# Shaping a nanobody against an HNH domain protein

The target is an HNH domain-containing protein, shown here as a sequence that may cover just one of its domains.

Target sequence: MHKQTKATSISKSVKCAVYERDGYRCIICESSQGQPNAHYIARSQGGLGIEENIVTLCPSCHREYDQSDKRATYKEFIRNYLMKKYPAWDENKLIYRKWRF

The site has two parts. A target loop from Arg25 to Glu30 offers backbone groups, the hydrophobic Ile27 and Ile28, and a charge at each end. The target's helices add Asp22 and a stretch from Lys70 to Lys85, where the rings of Tyr74, Phe77 and Tyr81 lie among polar side chains.

The binder is a 125-residue nanobody, numbered sequentially along its chain rather than by an antibody scheme.

Starting sequence: EVQLVESGGGVVQPGRSLRLSCAASGFTILYDSMHWVRQAPGKGLEWIGNIRVIDITNYNPSLKSLVTISRDDSTNTLYLQMNSLRAEDTAIYYCARTGIGQEGPTGNLDAIDYWGKGTLVTVSS

This is the structural model for those sequences.
């Protein structure tokens, strides 16, 4: 639990990198109210706090992503967006992993 | 390969309505920013508006009350509905795309990476 919380938390340096990558705007609606704090793979699912898993969303788009019937559309858009930004992007590498054999 | 093919242009009387279509292939229009842009004879390009993911639309303020942009994901087709047409709406109408992650400021044409060939609309009595 404590190790997963640390691995899924977003450091200040990651937030800065994500915000700059995203043009300081929500990647969905282009609002200047965007915050670089949205996990593609959720923290509850072990989603890492690395830039390959984080995007900038404004509060309203973030709420819709988390809580609406549009979540699947948002998630697929975010997936394609991150794939465009990172040529070697691999969804399987975005999850906290304990020791595996 | 990306292709954008506009259709539905022609001669139409003032005050009437017209719907243009843009058939897209080589990509799904669901996630990209899709634009309509027009060029009247002797004039520069005029951005009409766009549609983005989850059907977020933006319009040129001067045209907002006259146009509606929509799409049909099942046919991968973009639409422009134009109402109350006027002679000054005579133009070549282009369908255009900005790829995911390449968006710039709203209304900025520099981020467009693919253009259709255009369809001519003539508003004439």
């Amino acid at each position: 639990m404590h190790k997963q919380t640390k691995a899924t938390s977003i450091s200040k340096s990651v937030k800065c990198a994500v915000y700059e990558r995203d043009g300081y705007r929500c990647i969905i609606c282009e609002s200047s109210q965007g915050q670089p704090n949205a996990h593609y793979i959720a923290r509850s699912q072990g989603g890492l706090g690395i830039e390959e898993n984080i995007v900038t969303l404004c509060p309203s788009c973030h709420r819709e992503y988390d809580q609406s019937d549009k979540r699947a559309t948002y998630k697929e858009f975010i997936r394609n967006y991150l794939m465009k930004k990172y040529p070697a992007w691999d969804e399987n590498k975005l999850i906290y992993r304990k020791w595996r054999f | 390969e990306v292709q954008l093919v506009e259709s539905g242009g022609g001669v139409v009387q003032p005050g009437r309505s017209l719907r243009l279509s843009c058939a897209a292939s080589g990509f799904t229009i669901l996630y990209d920013s899709m634009h309509w842009v027009r060029q009247a004879p002797g004039k520069g390009l005029e951005w009409i508006g766009n549609i983005r993911v989850i059907d977020i639309t933006n319009y040129n303020p001067s045209l907002k009350s006259l146009v509606t942009i929509s799409r049909d994901d099942s046919t991968n087709t973009l639409y422009l509905q134009m109402n109350s047409l006027r002679a000054e709406d005579t133009a070549i109408y282009y369908c255009a795309r900005t790829g995911i992650g390449q968006e710039g400021p709203t209304g900025n044409l520099d981020a467009i990476d693919y253009w259709g060939k255009g369809t001519l609309v003539t508003v004439s009595s």

Each variant is built on, and compared with, the best design so far, called the template. All the structures and outcomes here are computed, and none has been measured.

## 1. E103N

With E103N, predicted affinity is lower. The binder's Glu103, in CDR3, only grazes target Glu30, yet a shorter, neutral asparagine leaves the nanobody without a reliable placement. So faint a contact does not explain the drop.

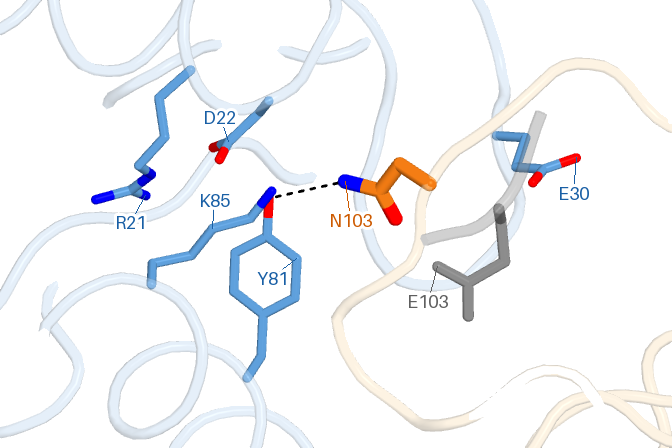
E103N, with the old side chain in gray, the new one in orange, and target residues including Asp22, Glu30 and Lys85 in blue. These views use one predicted model apiece and draw its polar contacts as dashes; the text follows the consensus of the predictions, so the two can differ.

## 2. V53A

V53A makes the modelled interaction much weaker. In the template, Val53 of CDR2 rests against target Ile28 and Phe77, bridging loop and helix. Alanine is probably too small to fill that hydrophobic space, and the variant's pose is uncertain.

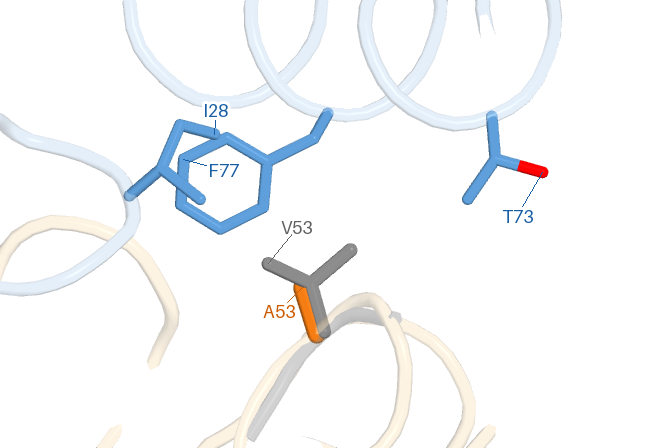
V53A laid onto the template's pose, beside target Ile28, Thr73 and Phe77.

## 3. I100W

Predicted affinity is far lower with I100W. The binder's Ile100, in CDR3, lies against Phe77, Asn80 and Tyr81 on the target helix. Tryptophan is hydrophobic too, but its rigid double ring may be too bulky here. No convincing complex emerges.

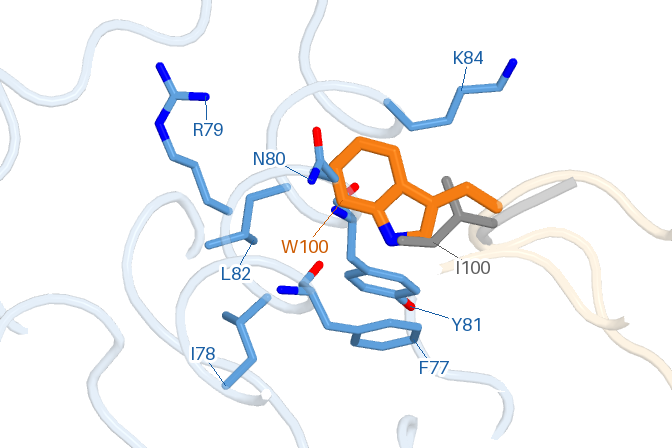
I100W overlaid on the template's pose, with target Phe77, Asn80, Tyr81 and Lys84.

## 4. I54F

The modelled interaction gets stronger with I54F. Ile54 of CDR2 touches target Ile28 and Tyr74; phenylalanine keeps both and also reaches Lys70 and Thr73. Its broad ring likely covers more nonpolar surface, which even lysine and threonine offer through their carbon atoms. This variant becomes the template.

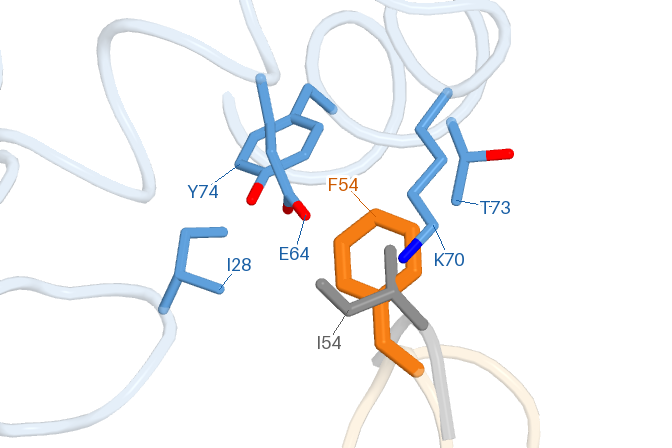
I54F among target Ile28, Lys70, Thr73 and Tyr74.

## 5. Y31F+F54M+G101D

Y31F+F54M+G101D gives much lower predicted affinity. The binder loses a hydroxyl from CDR1's Tyr31, which sits against target Glu76 and Phe77, trades its Phe54 ring for a flexible chain, and gains a charge in CDR3. The pose is unresolved, and this variant alone cannot separate those effects.

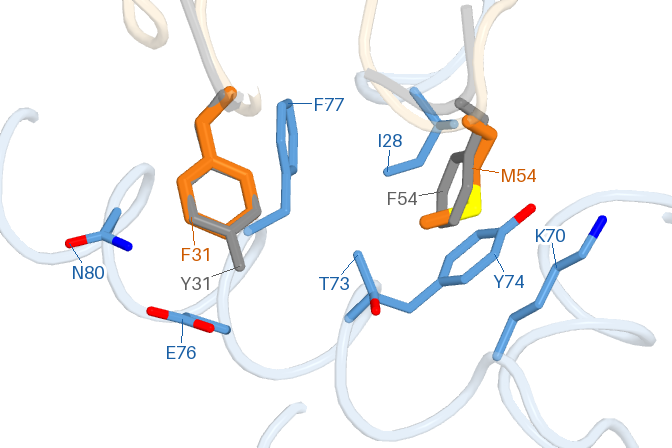
F54M and Y31F, with target Ile28, Tyr74, Glu76 and Phe77.

## 6. Y31R+I100R+G101R

Under Y31R+I100R+G101R, the modelled interaction gets far weaker. The template's Tyr31 and Ile100 both lean on target Phe77, while the variant has no dependable pose. Arginines may suit that aromatic surface poorly, and could repel target Lys84 and Lys85.

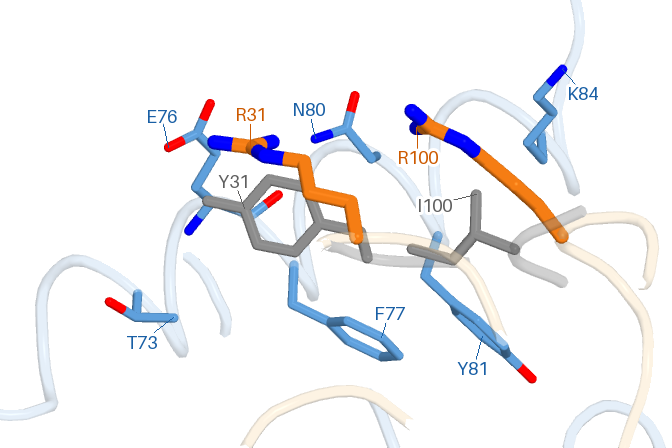
I100R and Y31R laid onto the template's pose, near target Glu76, Phe77, Tyr81 and Lys84.

## 7. E103V

E103V leaves predicted affinity about the same. Where the binder's glutamate brushes target Glu30, valine settles against target Ile27 and Tyr81. These are reasonable partners for a hydrophobic side chain, but they bring no clear gain, and the template keeps Glu103.

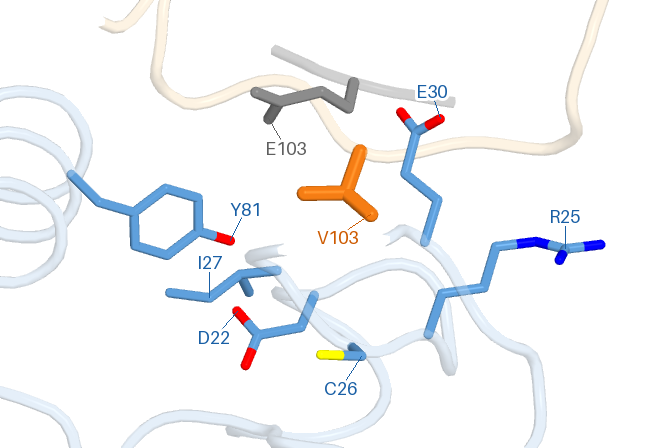
E103V, with the template laid onto the variant's pose, near target Ile27, Glu30 and Tyr81.

## 8. G101D

On its own, G101D sends predicted affinity far lower. The backbone of CDR3's Gly101 hydrogen-bonds to target Lys85. Aspartate might seem a natural partner for lysine, but the variant cannot be placed with confidence. The loop may need glycine's small size or its unusual backbone freedom.

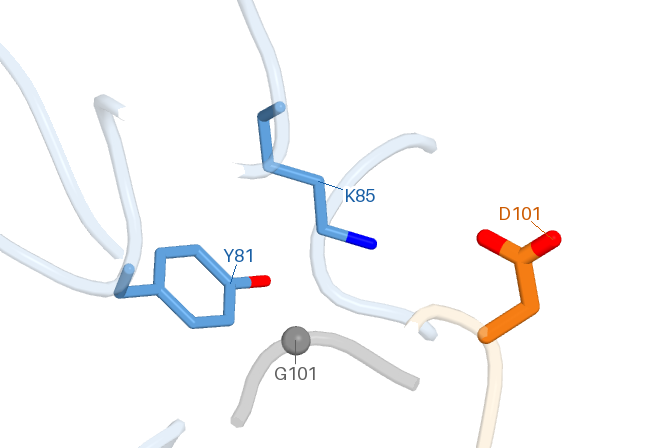
G101D overlaid on the template's pose, beside target Tyr81 and Lys85.

## 9. F54Y

F54Y leaves the modelled interaction much weaker. Tyrosine adds only a hydroxyl to the binder ring that nestles among target Ile28, Lys70, Thr73 and Tyr74, yet the pose becomes doubtful. That polar tip may be hard to accommodate without disturbing the packing.

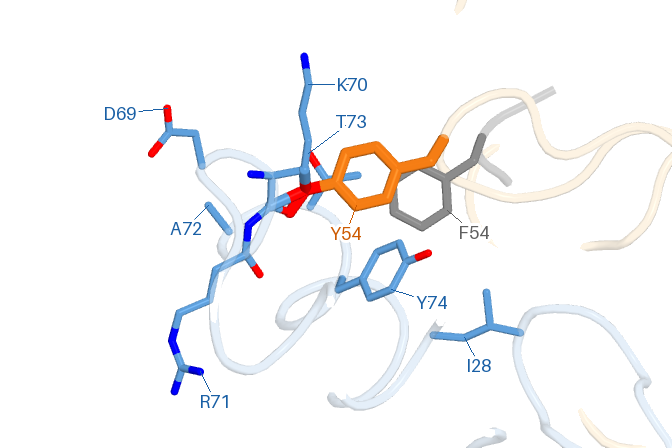
F54Y with target Ile28, Lys70, Thr73 and Tyr74.

## 10. R52N

Predicted affinity is sharply lower after R52N. Arg52 of CDR2 hydrogen-bonds to the backbone of target Ile27 and Ile28 and lies against Glu30, forming a salt bridge. Asparagine has neither the reach nor the charge, which probably explains why no clear binding mode remains.

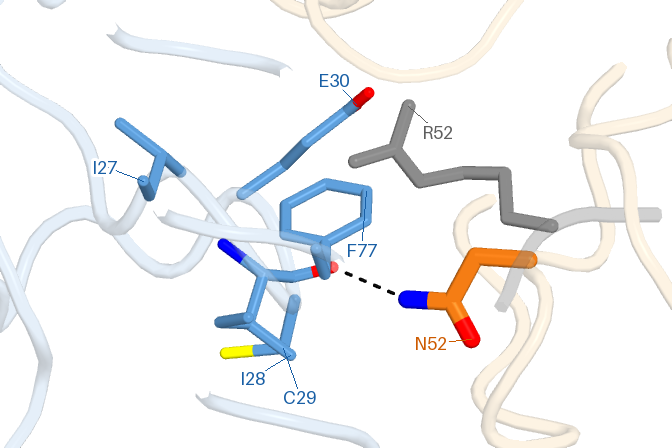
R52N beside target Ile27, Ile28, Cys29 and Glu30.

## 11. R52H+I56L+G101W

Combining R52H+I56L+G101W makes the modelled interaction far weaker. The binder gives up Arg52, reshapes Ile56 where it meets target Ile28 and Cys29, and swaps Gly101 for the largest side chain. Losing the arginine or the glycine could be enough, and with no trustworthy pose, leucine's effect stays unknown.

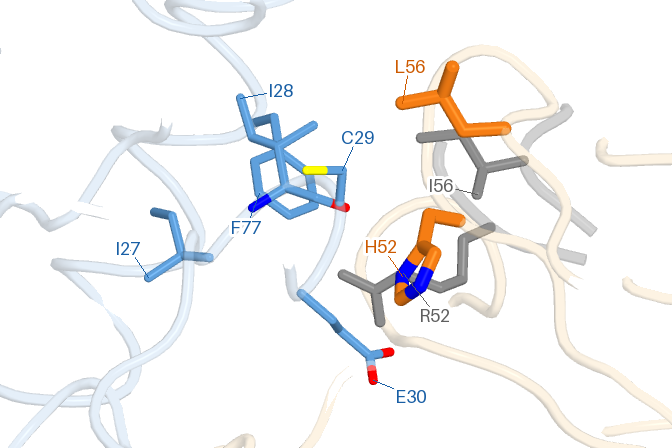
R52H and I56L, with target Ile27, Ile28, Cys29 and Glu30.

## 12. P105A

With P105A, predicted affinity is higher. Pro105 of CDR3 makes no lasting target contact, whereas alanine's backbone hydrogen-bonds to target Glu30. Replacing proline frees a backbone NH and may let the loop resettle. The binder's Glu103 also now touches target Asp22 and Gly23 and forms a salt bridge with Lys85. P105A joins I54F in the template.

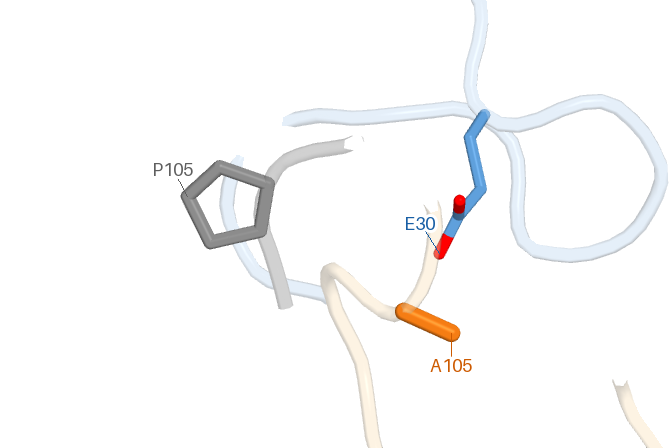
P105A beside target Glu30, with the earlier binder laid onto the variant's pose.

## 13. G101M

The modelled interaction gets much weaker with G101M. In place of the binder's backbone hydrogen bond to target Lys85, there is only an uncertain pose. Since neutral methionine fares as poorly as aspartate, the trouble is probably having a sizeable side chain here, whatever its charge.

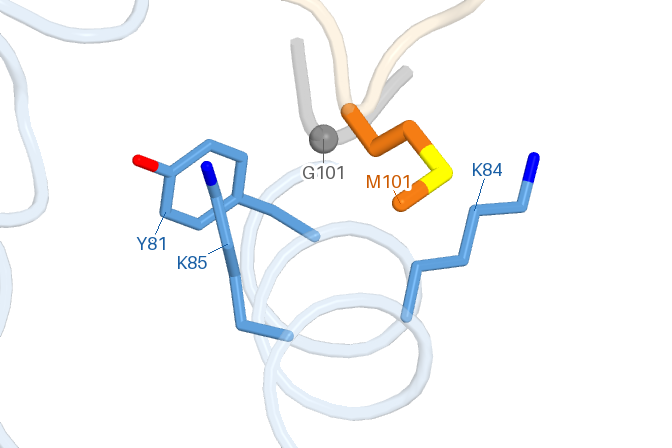
G101M near target Tyr81, Lys84 and Lys85.

## 14. R52G+F54Y+I100L

R52G+F54Y+I100L has far lower predicted affinity. It removes the arginine that grips the target loop, repeats the tyrosine at binder position 54, and changes the branching against target Phe77, Asn80 and Tyr81. No reliable complex results, and I100L cannot be judged in this company.

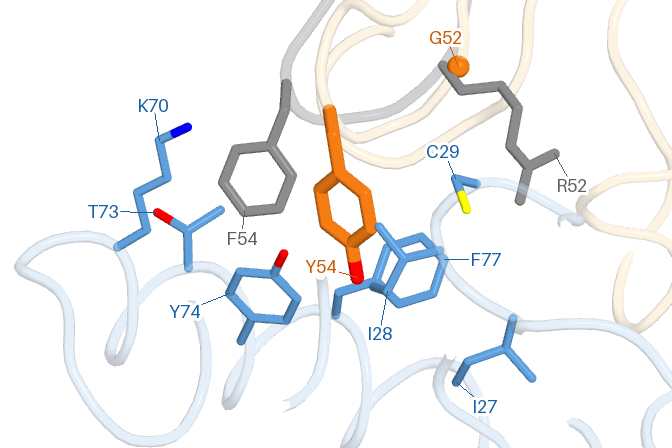
F54Y and R52G laid onto the template's pose, with target Ile27, Ile28, Lys70 and Tyr74.

## 15. Y31F+V53I+E103V

Y31F+V53I+E103V makes the modelled interaction stronger. In CDR1, Phe31 keeps target Glu76 and Phe77 and adds Asn80. In CDR2, the longer Ile53 keeps target Ile28 and Phe77 and adds Thr73. In CDR3, Val103 gives up the salt bridge to target Lys85 and fits against Asp22, Arg25, Ile27 and Tyr81.

Broader nonpolar packing is a plausible cause, though no single mutation can take the credit. All three enter the template.

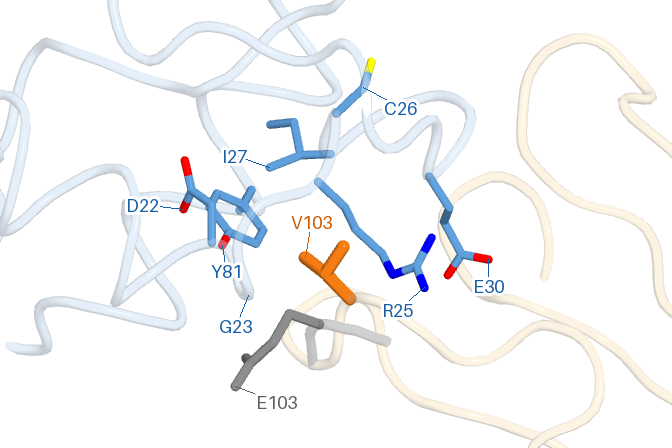
E103V among target Asp22, Arg25, Ile27 and Tyr81.

## 16. F54Y

On this template, F54Y again gives much lower predicted affinity. The binder's Tyr54 stays against target Lys70, Thr73 and Tyr74 and hydrogen-bonds to Thr73, but loses Ile28. Binder Ile53 also parts from target Ile28, and binder Phe31 from target Asn80. The new hydrogen bond appears not to repay the lost packing, so Phe54 stays.

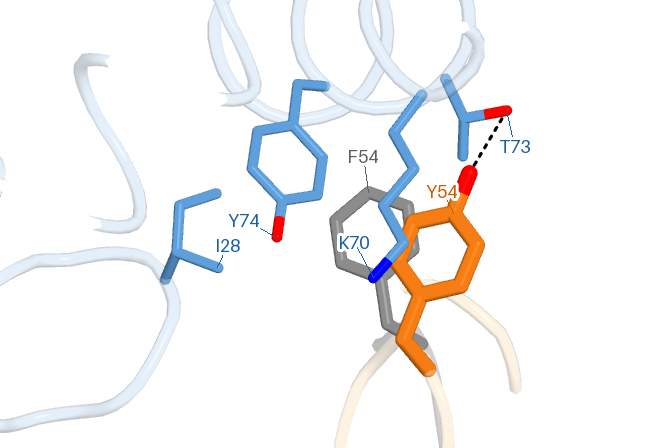
F54Y beside target Ile28, Lys70, Thr73 and Tyr74.

## What this target wants from a binder

The best design carries Y31F+V53I+I54F+E103V+P105A. Its interface is confidently modelled, and its predicted affinity is far higher than that of the starting design.

Final sequence: EVQLVESGGGVVQPGRSLRLSCAASGFTILFDSMHWVRQAPGKGLEWIGNIRIFDITNYNPSLKSLVTISRDDSTNTLYLQMNSLRAEDTAIYYCARTGIGQVGATGNLDAIDYWGKGTLVTVSS

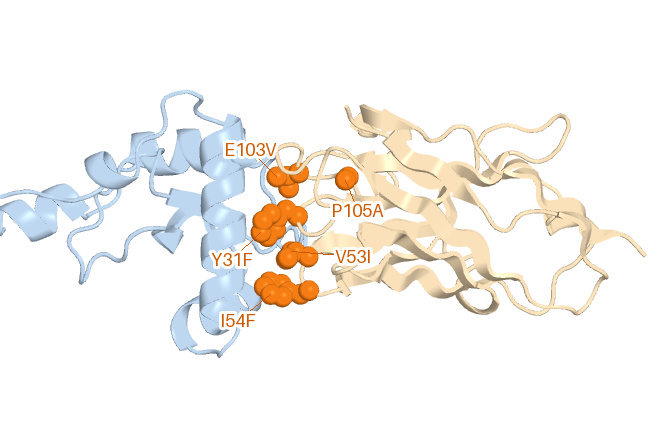
The final complex, with the target in pale blue, the binder in pale orange, and side chains that differ from the start as orange spheres.

The predictions favor a closely fitted hydrophobic surface spanning the target's loop and helix. The binder's Phe31, Ile53 and Ile100 gather around target Phe77, while its Phe54 links target Ile28 to Tyr74. Binder position 53 suits a branched aliphatic side chain, 54 a plain aromatic ring, and 100 the moderate bulk of isoleucine. Position 103 accepts either glutamate or valine.

They also favor polar anchors around that packing. The binder's long, positive Arg52 holds the target loop's backbone and Glu30. That same glutamate hydrogen-bonds to the backbone of binder Gly104, Ala105 and Thr106, and to the threonine's side chain. Binder position 101 does best as glycine, with its backbone meeting target Lys85.

In the binder, the predictions argue against shortening Arg52, shrinking position 53, adding a hydroxyl at 54 or replacing Gly101, and against tryptophan at 100, asparagine at 103 or proline at 105.